Side-chain swaps in a minibinder against a Synechococcus fibrillin-domain protein

The target was a plastid lipid-associated protein/fibrillin conserved domain-containing protein from an unclassified Synechococcus.

Target sequence: MSNDAGDIESFTLTGLLKQEAQARSQGSGIPTTALSGEWSPQRLWSKGESHESQSQTKVLRWLNARLSISGAHEDQPSDFNICNAVSLGPLKLRFNGPGWLQGKRPLLCFRFETLTLELGGTTLLQRPLPAPKPKRTPFFALIAAQQDQWLIARGRGGGLALWSATKNH

Starting binder, 67 residues: DDSLAERVISLFARLVDLVEERRKGGVDDDELDEVIKELYQAMLRMMPLFPDDDDDDDDDDDDDDDD

In silico complex, binder last:
């Protein structure tokens, strides 16, 4: 079977929690370059929930939600680019900013500095975004990743997310 | 809860409408900015990056263990 079918549907919450415990105690072992790519959110669990957030996942898929990480490299684990984007037809909304790694897990820390609204590739509107307070800086506590296949993390807000890599980037 | 998903859908529909009005010469950048801001926040909560109504990590700043 293809490693693309390292199919995100085969993960169980119990298995993810075990991998999380290992990542918390020993680090995730994820090579930094495995983070770079375009990622599509596929499975979400809200803080404290044992059931997946089906409606939220469906909306994110419908809006073609993408998390793009570029420039993350073993020699430069900071100041790489993070982008979240959603689109519907020619309309695209993007949030961009720097990312950096922290600790052995690692935490993938980031902030969004710029919001861009595009129509058919043309910028309609671009706005600065305020920096979060340091104690509210968003991060993904990384759990596991398979290069070009999937990425698993717990967000600072306590939710668990599983992304698949997109091949069209 | 489905209410966040419904809110994101509603905000995006409103965004489409406002973009169409802007293209036709009906300018209302204040309303467009407000809808985009609300959509951004709702999407952050939906992609469990940081729920704005939950201060789980504020304890480090308010936690003076001198009780």
């Amino acid at each position: 079977m293809s490693n693309d079918a390292g199919d995100i549907e085969s993960f169980t919450l119990t298995g993810l929690l075990k991998q999380e415990a290992q990542a918390r105690s020993q680090g995730s072992g994820i090579p930094t370059t495995a983070l770079s790519g375009e990622w599509s959110p596929q499975r979400l669990w809200s803080k404290g929930e044992s059931h997946e957030s089906q409606s939220q996942t469906k909306v994110l898929r419908w809006l073609n939600a993408r998390l793009s990480i570029s420039g993350a490299h073993e020699d430069q684990p900071s100041d790489f680019n993070i982008c979240n984007a959603v689109s519907l037809g020619p309309l695209k909304l993007r949030f961009n900013g720097p990312g950096w790694l922290q600790g052995k897990r690692p935490l993938l820390c980031f902030r969004f500095e710029t919001l861009t609204l595009e129509l058919g590739g043309t910028t309609l509107l671009q706005r600065p975004l305020p920096a979060p307070k340091p104690k509210r800086t968003p991060f993904f506590a990384l759990i596991a990743a398979q290069q070009d296949q999937w990425l698993i993390a717990r967000g600072r807000g306590g939710g668990l997310a599983l992304w698949s890599a997109t091949k069209n980037h | 809860d489905d209410s966040l998903a419904e809110r994101v859908i509603s905000l995006f529909a409103r965004l489409v409408d406002l973009v169409e009005e802007r293209r036709k010469g009906g300018v209302d950048d204040d309303e467009l900015d407000e809808v985009i801001k609300e959509l951004y926040q709702a999407m952050l909560r939906m992609m469990p990056l940081f729920p704005d109504d939950d201060d789980d990590d504020d304890d480090d700043d308010d936690d003076d263990d001198d009780d």

All structures and effects described here were computed, and none was confirmed by experiment.

The D61F mutant was predicted to perform on par with its parent, the starting design. Asp61, in the binder's acidic third helix, had rested against the target's Lys135, whereas phenylalanine lay against the target's Phe139, Arg154, Gly155 and Arg156. The broader contact brought no evident benefit, and the swap was not kept.

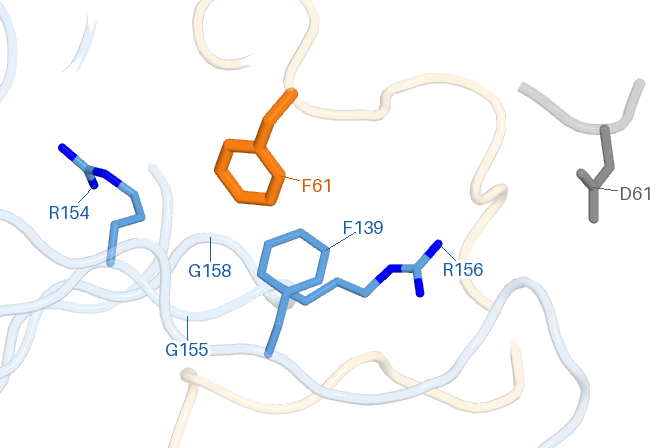
D61F near target Phe139, Arg154, Gly155 and Arg156, with the old binder overlaid on the new pose, the old side chain gray, the new one orange and target residues blue. Throughout, dashed lines are the polar contacts of just the one model drawn; the discussion ignores those that don't recur across predictions.

For D56E, predicted affinity stayed about level. Neither aspartate nor the longer glutamate made a lasting contact with the target from this binder loop, and the charge was unchanged. The parent was retained.

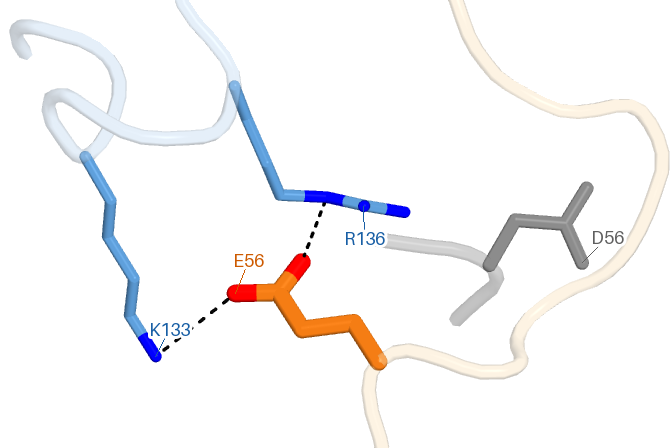
D56E near target Lys133 and Arg136, with the old binder overlaid on the new pose.

According to the prediction, F50M bound better than the parent. Phe50, in the loop after the binder's second helix, had leaned on the target's Pro138. Methionine lay against the target's Arg136 instead, and the binder's Leu49 took up the contact with Pro138. A flexible chain may have fitted this target loop more easily than a rigid ring, although the binder's Met43 and Met47 lost contact with the target's Val86 and Leu60, respectively. This mutant became the parent.

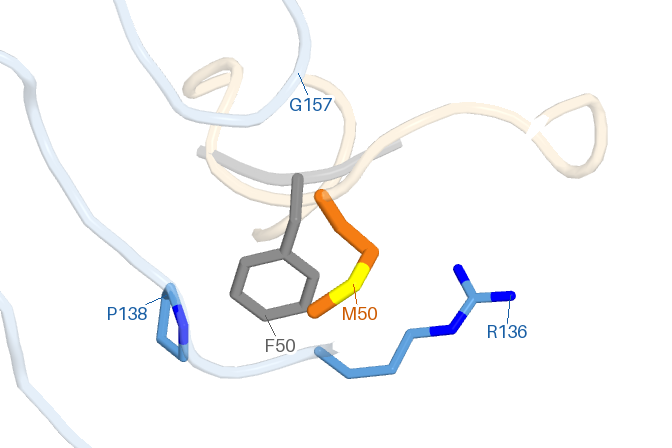
F50M with target Arg136, Pro138 and Gly157.

With L32K/D58A, binding was expected to be far poorer. Leu32, in the binder's second helix, had touched the target's Leu125, and Asp58, in the third, had touched the target's Lys135. Neither replacement held a contact, and the binder's Val19 and Leu49 also parted from the target's Leu91 and Pro138. Putting a charge beside a leucine and removing an acid beside a lysine were both plausible costs, but they could not be separated. Both swaps were discarded.

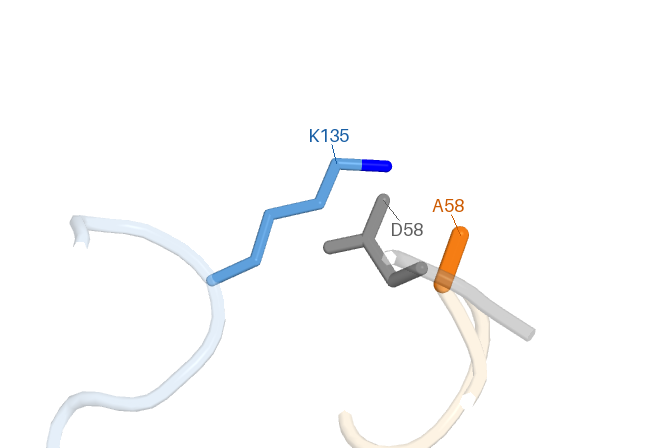
D58A near target Lys135, with the old binder overlaid on the new pose.

The modelled result for L32F was a loss of binding relative to the parent. Phenylalanine kept the contact with the target's Leu125 and added Leu117, so the contacts alone did not explain the decline. The site may have preferred the size and shape of leucine as well as its nonpolar character. Leu32 stayed.

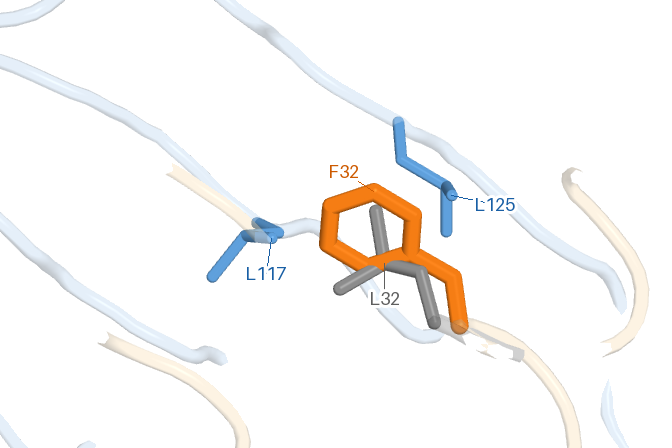
L32F with target Leu117 and Leu125.

F12L/L49I performed far worse than the parent in the prediction. Phe12, in the binder's first helix, had spread across the target's Leu63, Ser87, Leu88 and Leu91, but leucine only grazed Leu63. The binder's Leu15 and Val19 also lost hold of Leu91. In the binder loop, Ile49 preserved the packing against the target's Phe110, Pro138 and Phe140 and added a backbone hydrogen bond to Gly157. The contacts thus pointed toward an underfilled site at position 12, though neither swap was tested alone. The pair was dropped.

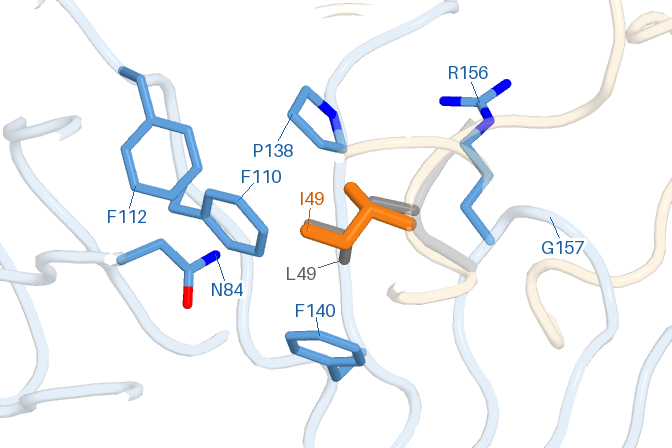
L49I with target Phe110, Pro138, Phe140 and Gly157.

For Y40K/D58L, computed affinity fell steeply. Tyr40, in the binder's second helix, had sat among the target's Phe95, Phe112 and Leu129. Lysine reached the phenylalanines but not Leu129, and Leu58 lacked the aspartate's contact with the target's Lys135. The binder also shifted, with its Ala5 moving from the target's Ser55 and Gln56 to Val59. A charge in an aromatic cluster was probably unfavorable, but the second swap may have contributed. Neither was kept.

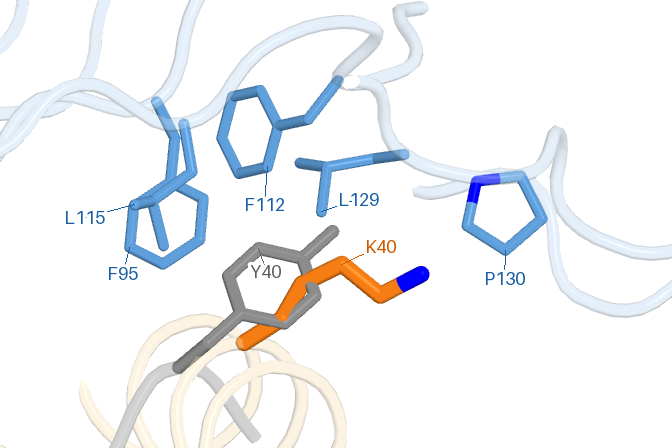
Y40K with target Phe95, Phe112, Leu115 and Leu129.

The prediction had D64E binding much like the parent. Near the end of the binder's third helix, neither acid engaged the target consistently, so the extra methylene apparently mattered little. The parent stood.

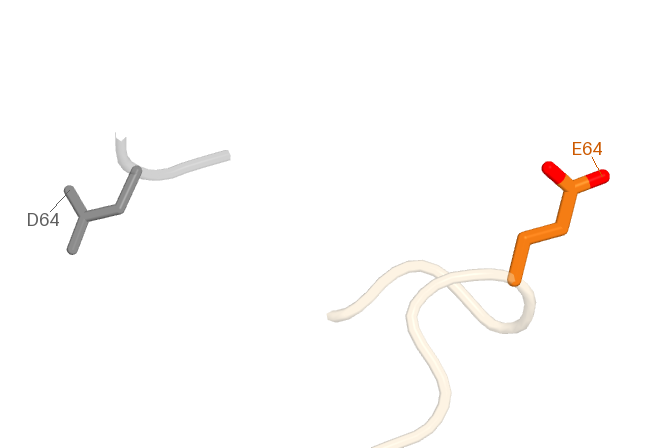
D64E, with the old binder overlaid on the new pose and no target residue close enough to draw.

With D1S/F12W, binding was expected to be better. Trp12 retained the phenylalanine's contacts with the target's Leu63, Ser87, Leu88 and Leu91 and extended to Val86, which the binder's Met43 also regained. At the binder's N-terminus, serine gave up the aspartate's side-chain hydrogen bonds to the target's Ser53 and Gln56 but kept a backbone bond to Gln56. Fuller coverage of a nonpolar site by the indole would fit both this gain and the earlier loss with leucine, although the serine's share was unknown. Both swaps passed into the new parent.

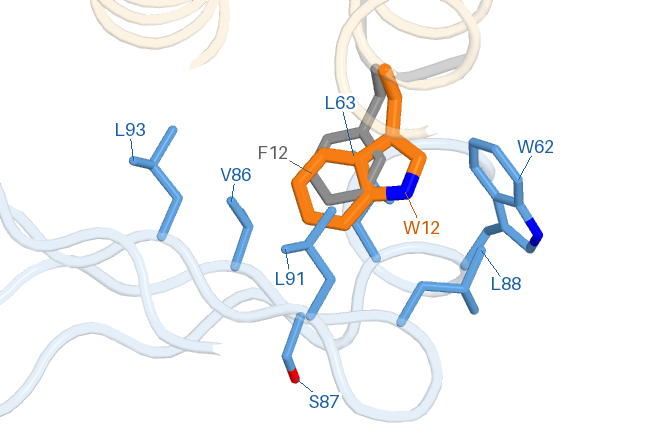
F12W with target Leu63, Val86, Ser87, Leu88 and Leu91.

Modelled binding of L4S/D33W was near parity with this parent. In the binder's first helix, Ser4 formed a hydrogen bond to the target's Gln56, which leucine had only brushed. In the second, Trp33 exchanged a salt bridge with the target's Arg127 for packing against Leu115, Leu125, Arg127 and Leu129. The new contacts may merely have offset the lost ion pair, and the swaps were set aside.

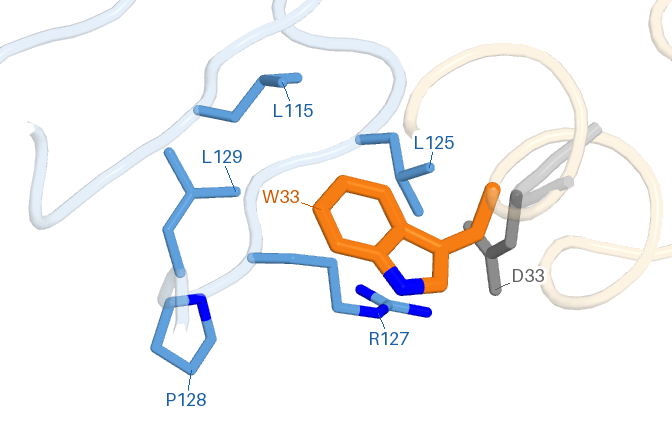
D33W with target Leu115, Leu125, Arg127 and Leu129.

V19K/D58E was predicted to perform worse than the parent. Val19, in the binder's first helix, had nestled against the target's Leu91 and Leu124, while lysine touched Leu119 instead. Glu58 lost only the aspartate's faint contact with the target's Arg136. A charged residue among leucines seemed the likelier cause, though this was not isolated, and neither swap was retained.

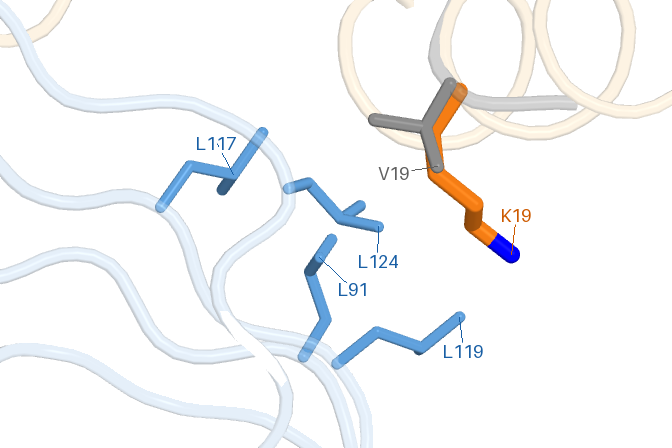
V19K with target Leu91, Leu117, Leu119 and Leu124.

For M46T, predicted affinity fell. Met46, at the end of the binder's second helix, had spanned Gln56, Val59 and Leu60 on a target helix. Threonine no longer reached Val59, and the binder's Leu49 slipped off the target's Pro138. A short, polar, branched side chain probably covered this surface less well and may also have suited the binder helix poorly. Met46 stayed.

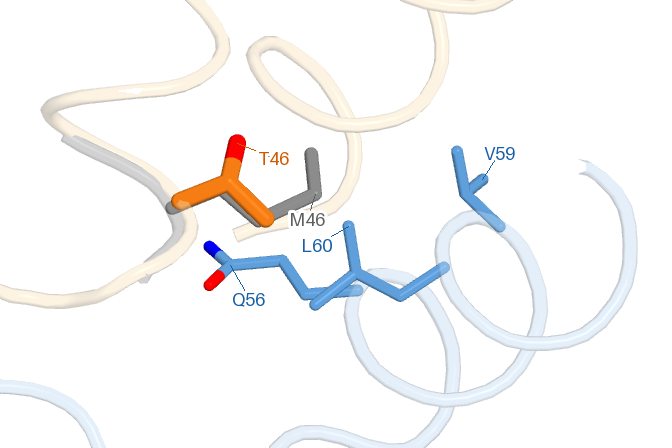
M46T with target Gln56, Val59 and Leu60.

According to the prediction, M47Q/D64E bound about as well as the parent. Met47, in the binder loop, had rested on the target's Asn84. Glutamine hydrogen-bonded to that residue and touched the target's Leu60, while position 64 remained out of contact. An amide seemed acceptable beside the asparagine, but the parent was unchanged.

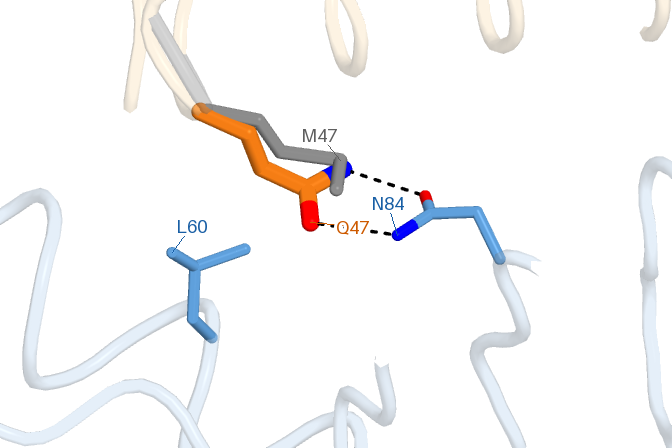
M47Q with target Leu60 and Asn84.

With L49A, binding was expected to be comparable. Alanine still touched the target's Phe110 and Phe140 but not Pro138. The binder's Met47 gained contacts with the target's Phe110, Phe112 and Phe140, perhaps making up for the missing bulk. The swap was not adopted.

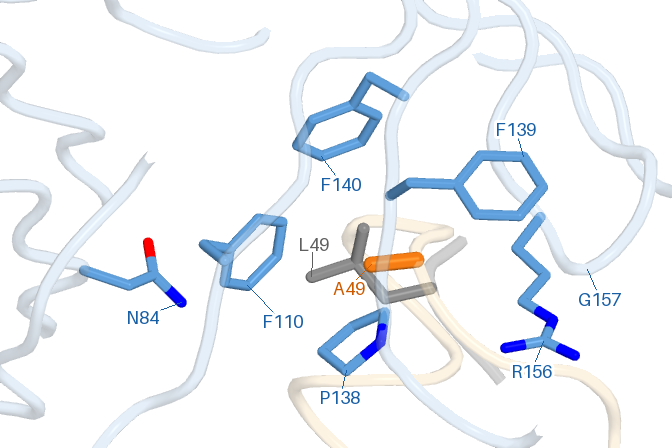
L49A with target Phe110, Pro138 and Phe140.

The computed result for M47Q/L49A was also approximate parity. Gln47 again bonded to the target's Asn84 and touched Leu60, and Ala49 kept Phe110 and Phe140. With methionine gone, its compensation could not be the whole reason that alanine was tolerated. The loop seemed simply to be permissive, and the parent stood.

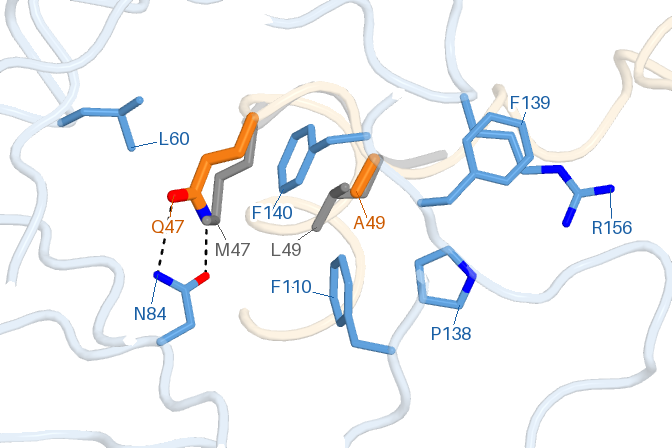
M47Q/L49A with target Leu60, Asn84, Phe110 and Phe140.

P48G performed on par with the parent in the model. Pro48, in the same binder loop, had touched the target's Gly159 and made backbone hydrogen bonds with Arg156 and Gly157. Glycine lost the packing but kept those bonds and added one to Gly158, suggesting that the main chain mattered more than the ring. Proline was retained.

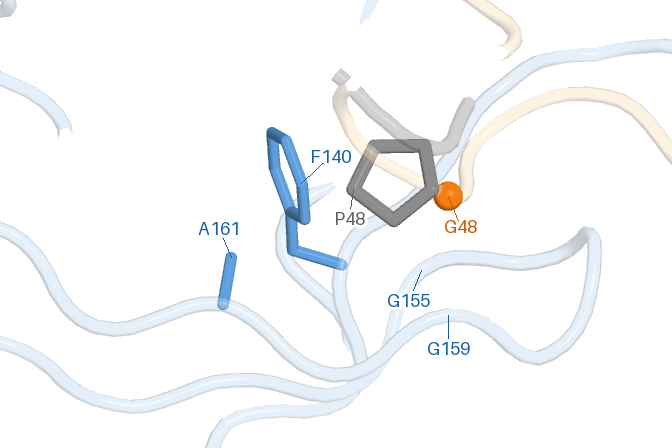
P48G with target Phe140, Gly155, Gly159 and Ala161.

For D61F/D64E, predicted affinity stayed roughly level. Neither aspartate had a stable partner in the parent. Phe61 reached the target's Phe139, Arg154 and Arg156, and Glu64 formed a salt bridge with the target's Arg24. These contacts from the binder's tail brought no clear advantage and were not carried forward.

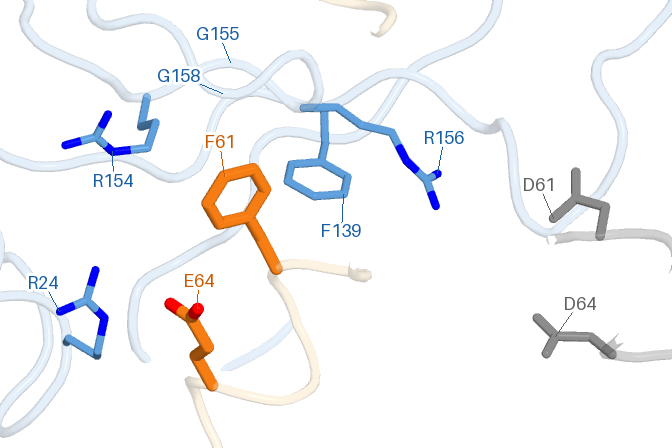
D61F/D64E with target Arg24, Phe139, Arg154 and Arg156, the old binder overlaid on the new pose.

D61F alone, now made in the current parent, was predicted to bind much as that parent did. Where aspartate had no regular contact, the ring only skimmed the target's Arg154. Its varying contacts among mutants suggested a loosely placed tail, and the swap was left out.

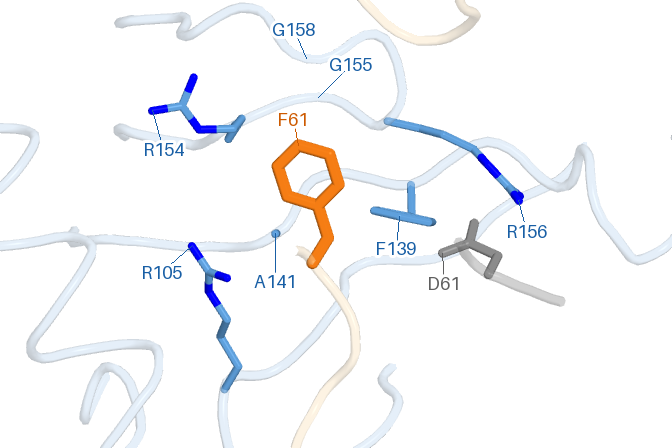
D61F near target Phe139, Arg154 and Arg156, with the old binder overlaid on the new pose.

The best design overall was D1S/F12W/F50M. It had a confidently modelled interface and was predicted to bind far better than the starting design.

Final binder: SDSLAERVISLWARLVDLVEERRKGGVDDDELDEVIKELYQAMLRMMPLMPDDDDDDDDDDDDDDDD

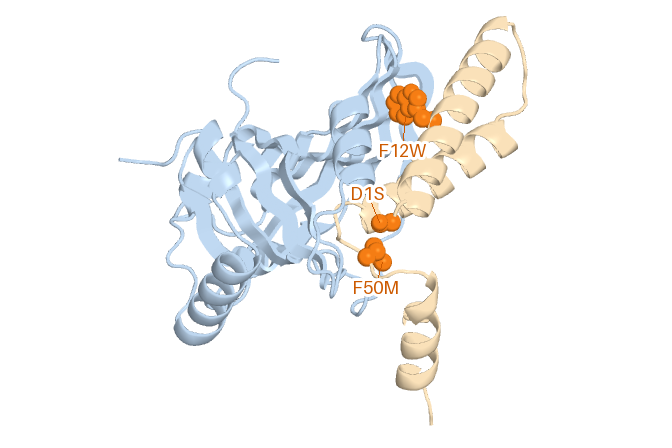
The final complex, with the target pale blue, the binder pale orange and the side chains that differ from the start shown as orange spheres.

Taken together, the predictions favored well-fitted nonpolar side chains on the binder's first two helices. They favored a large aromatic at position 12, facing the target's Leu63, Val86, Leu88 and Leu91, leucine at 32 against Leu125, and methionine at 46 across Val59 and Leu60. The binder's Val19 and Tyr40 also appeared worth keeping for the target's leucine-rich and aromatic patches, though the evidence at 12, 19 and 40 came only from paired swaps. In the following binder loop, methionine was preferred to phenylalanine at 50, while 47 to 49 tolerated the polar or smaller residues tried.

The predictions argued against phenylalanine at 32 and threonine at 46 and, less directly, against leucine at 12 or lysine at 19, 32 or 40. Every mutant that replaced the binder's Asp58 fared worse, but each also disturbed a nonpolar contact, so its role remained unresolved. Swaps at 56, 61 and 64 in the acidic tail offered no clear predicted gain, even when they added contacts.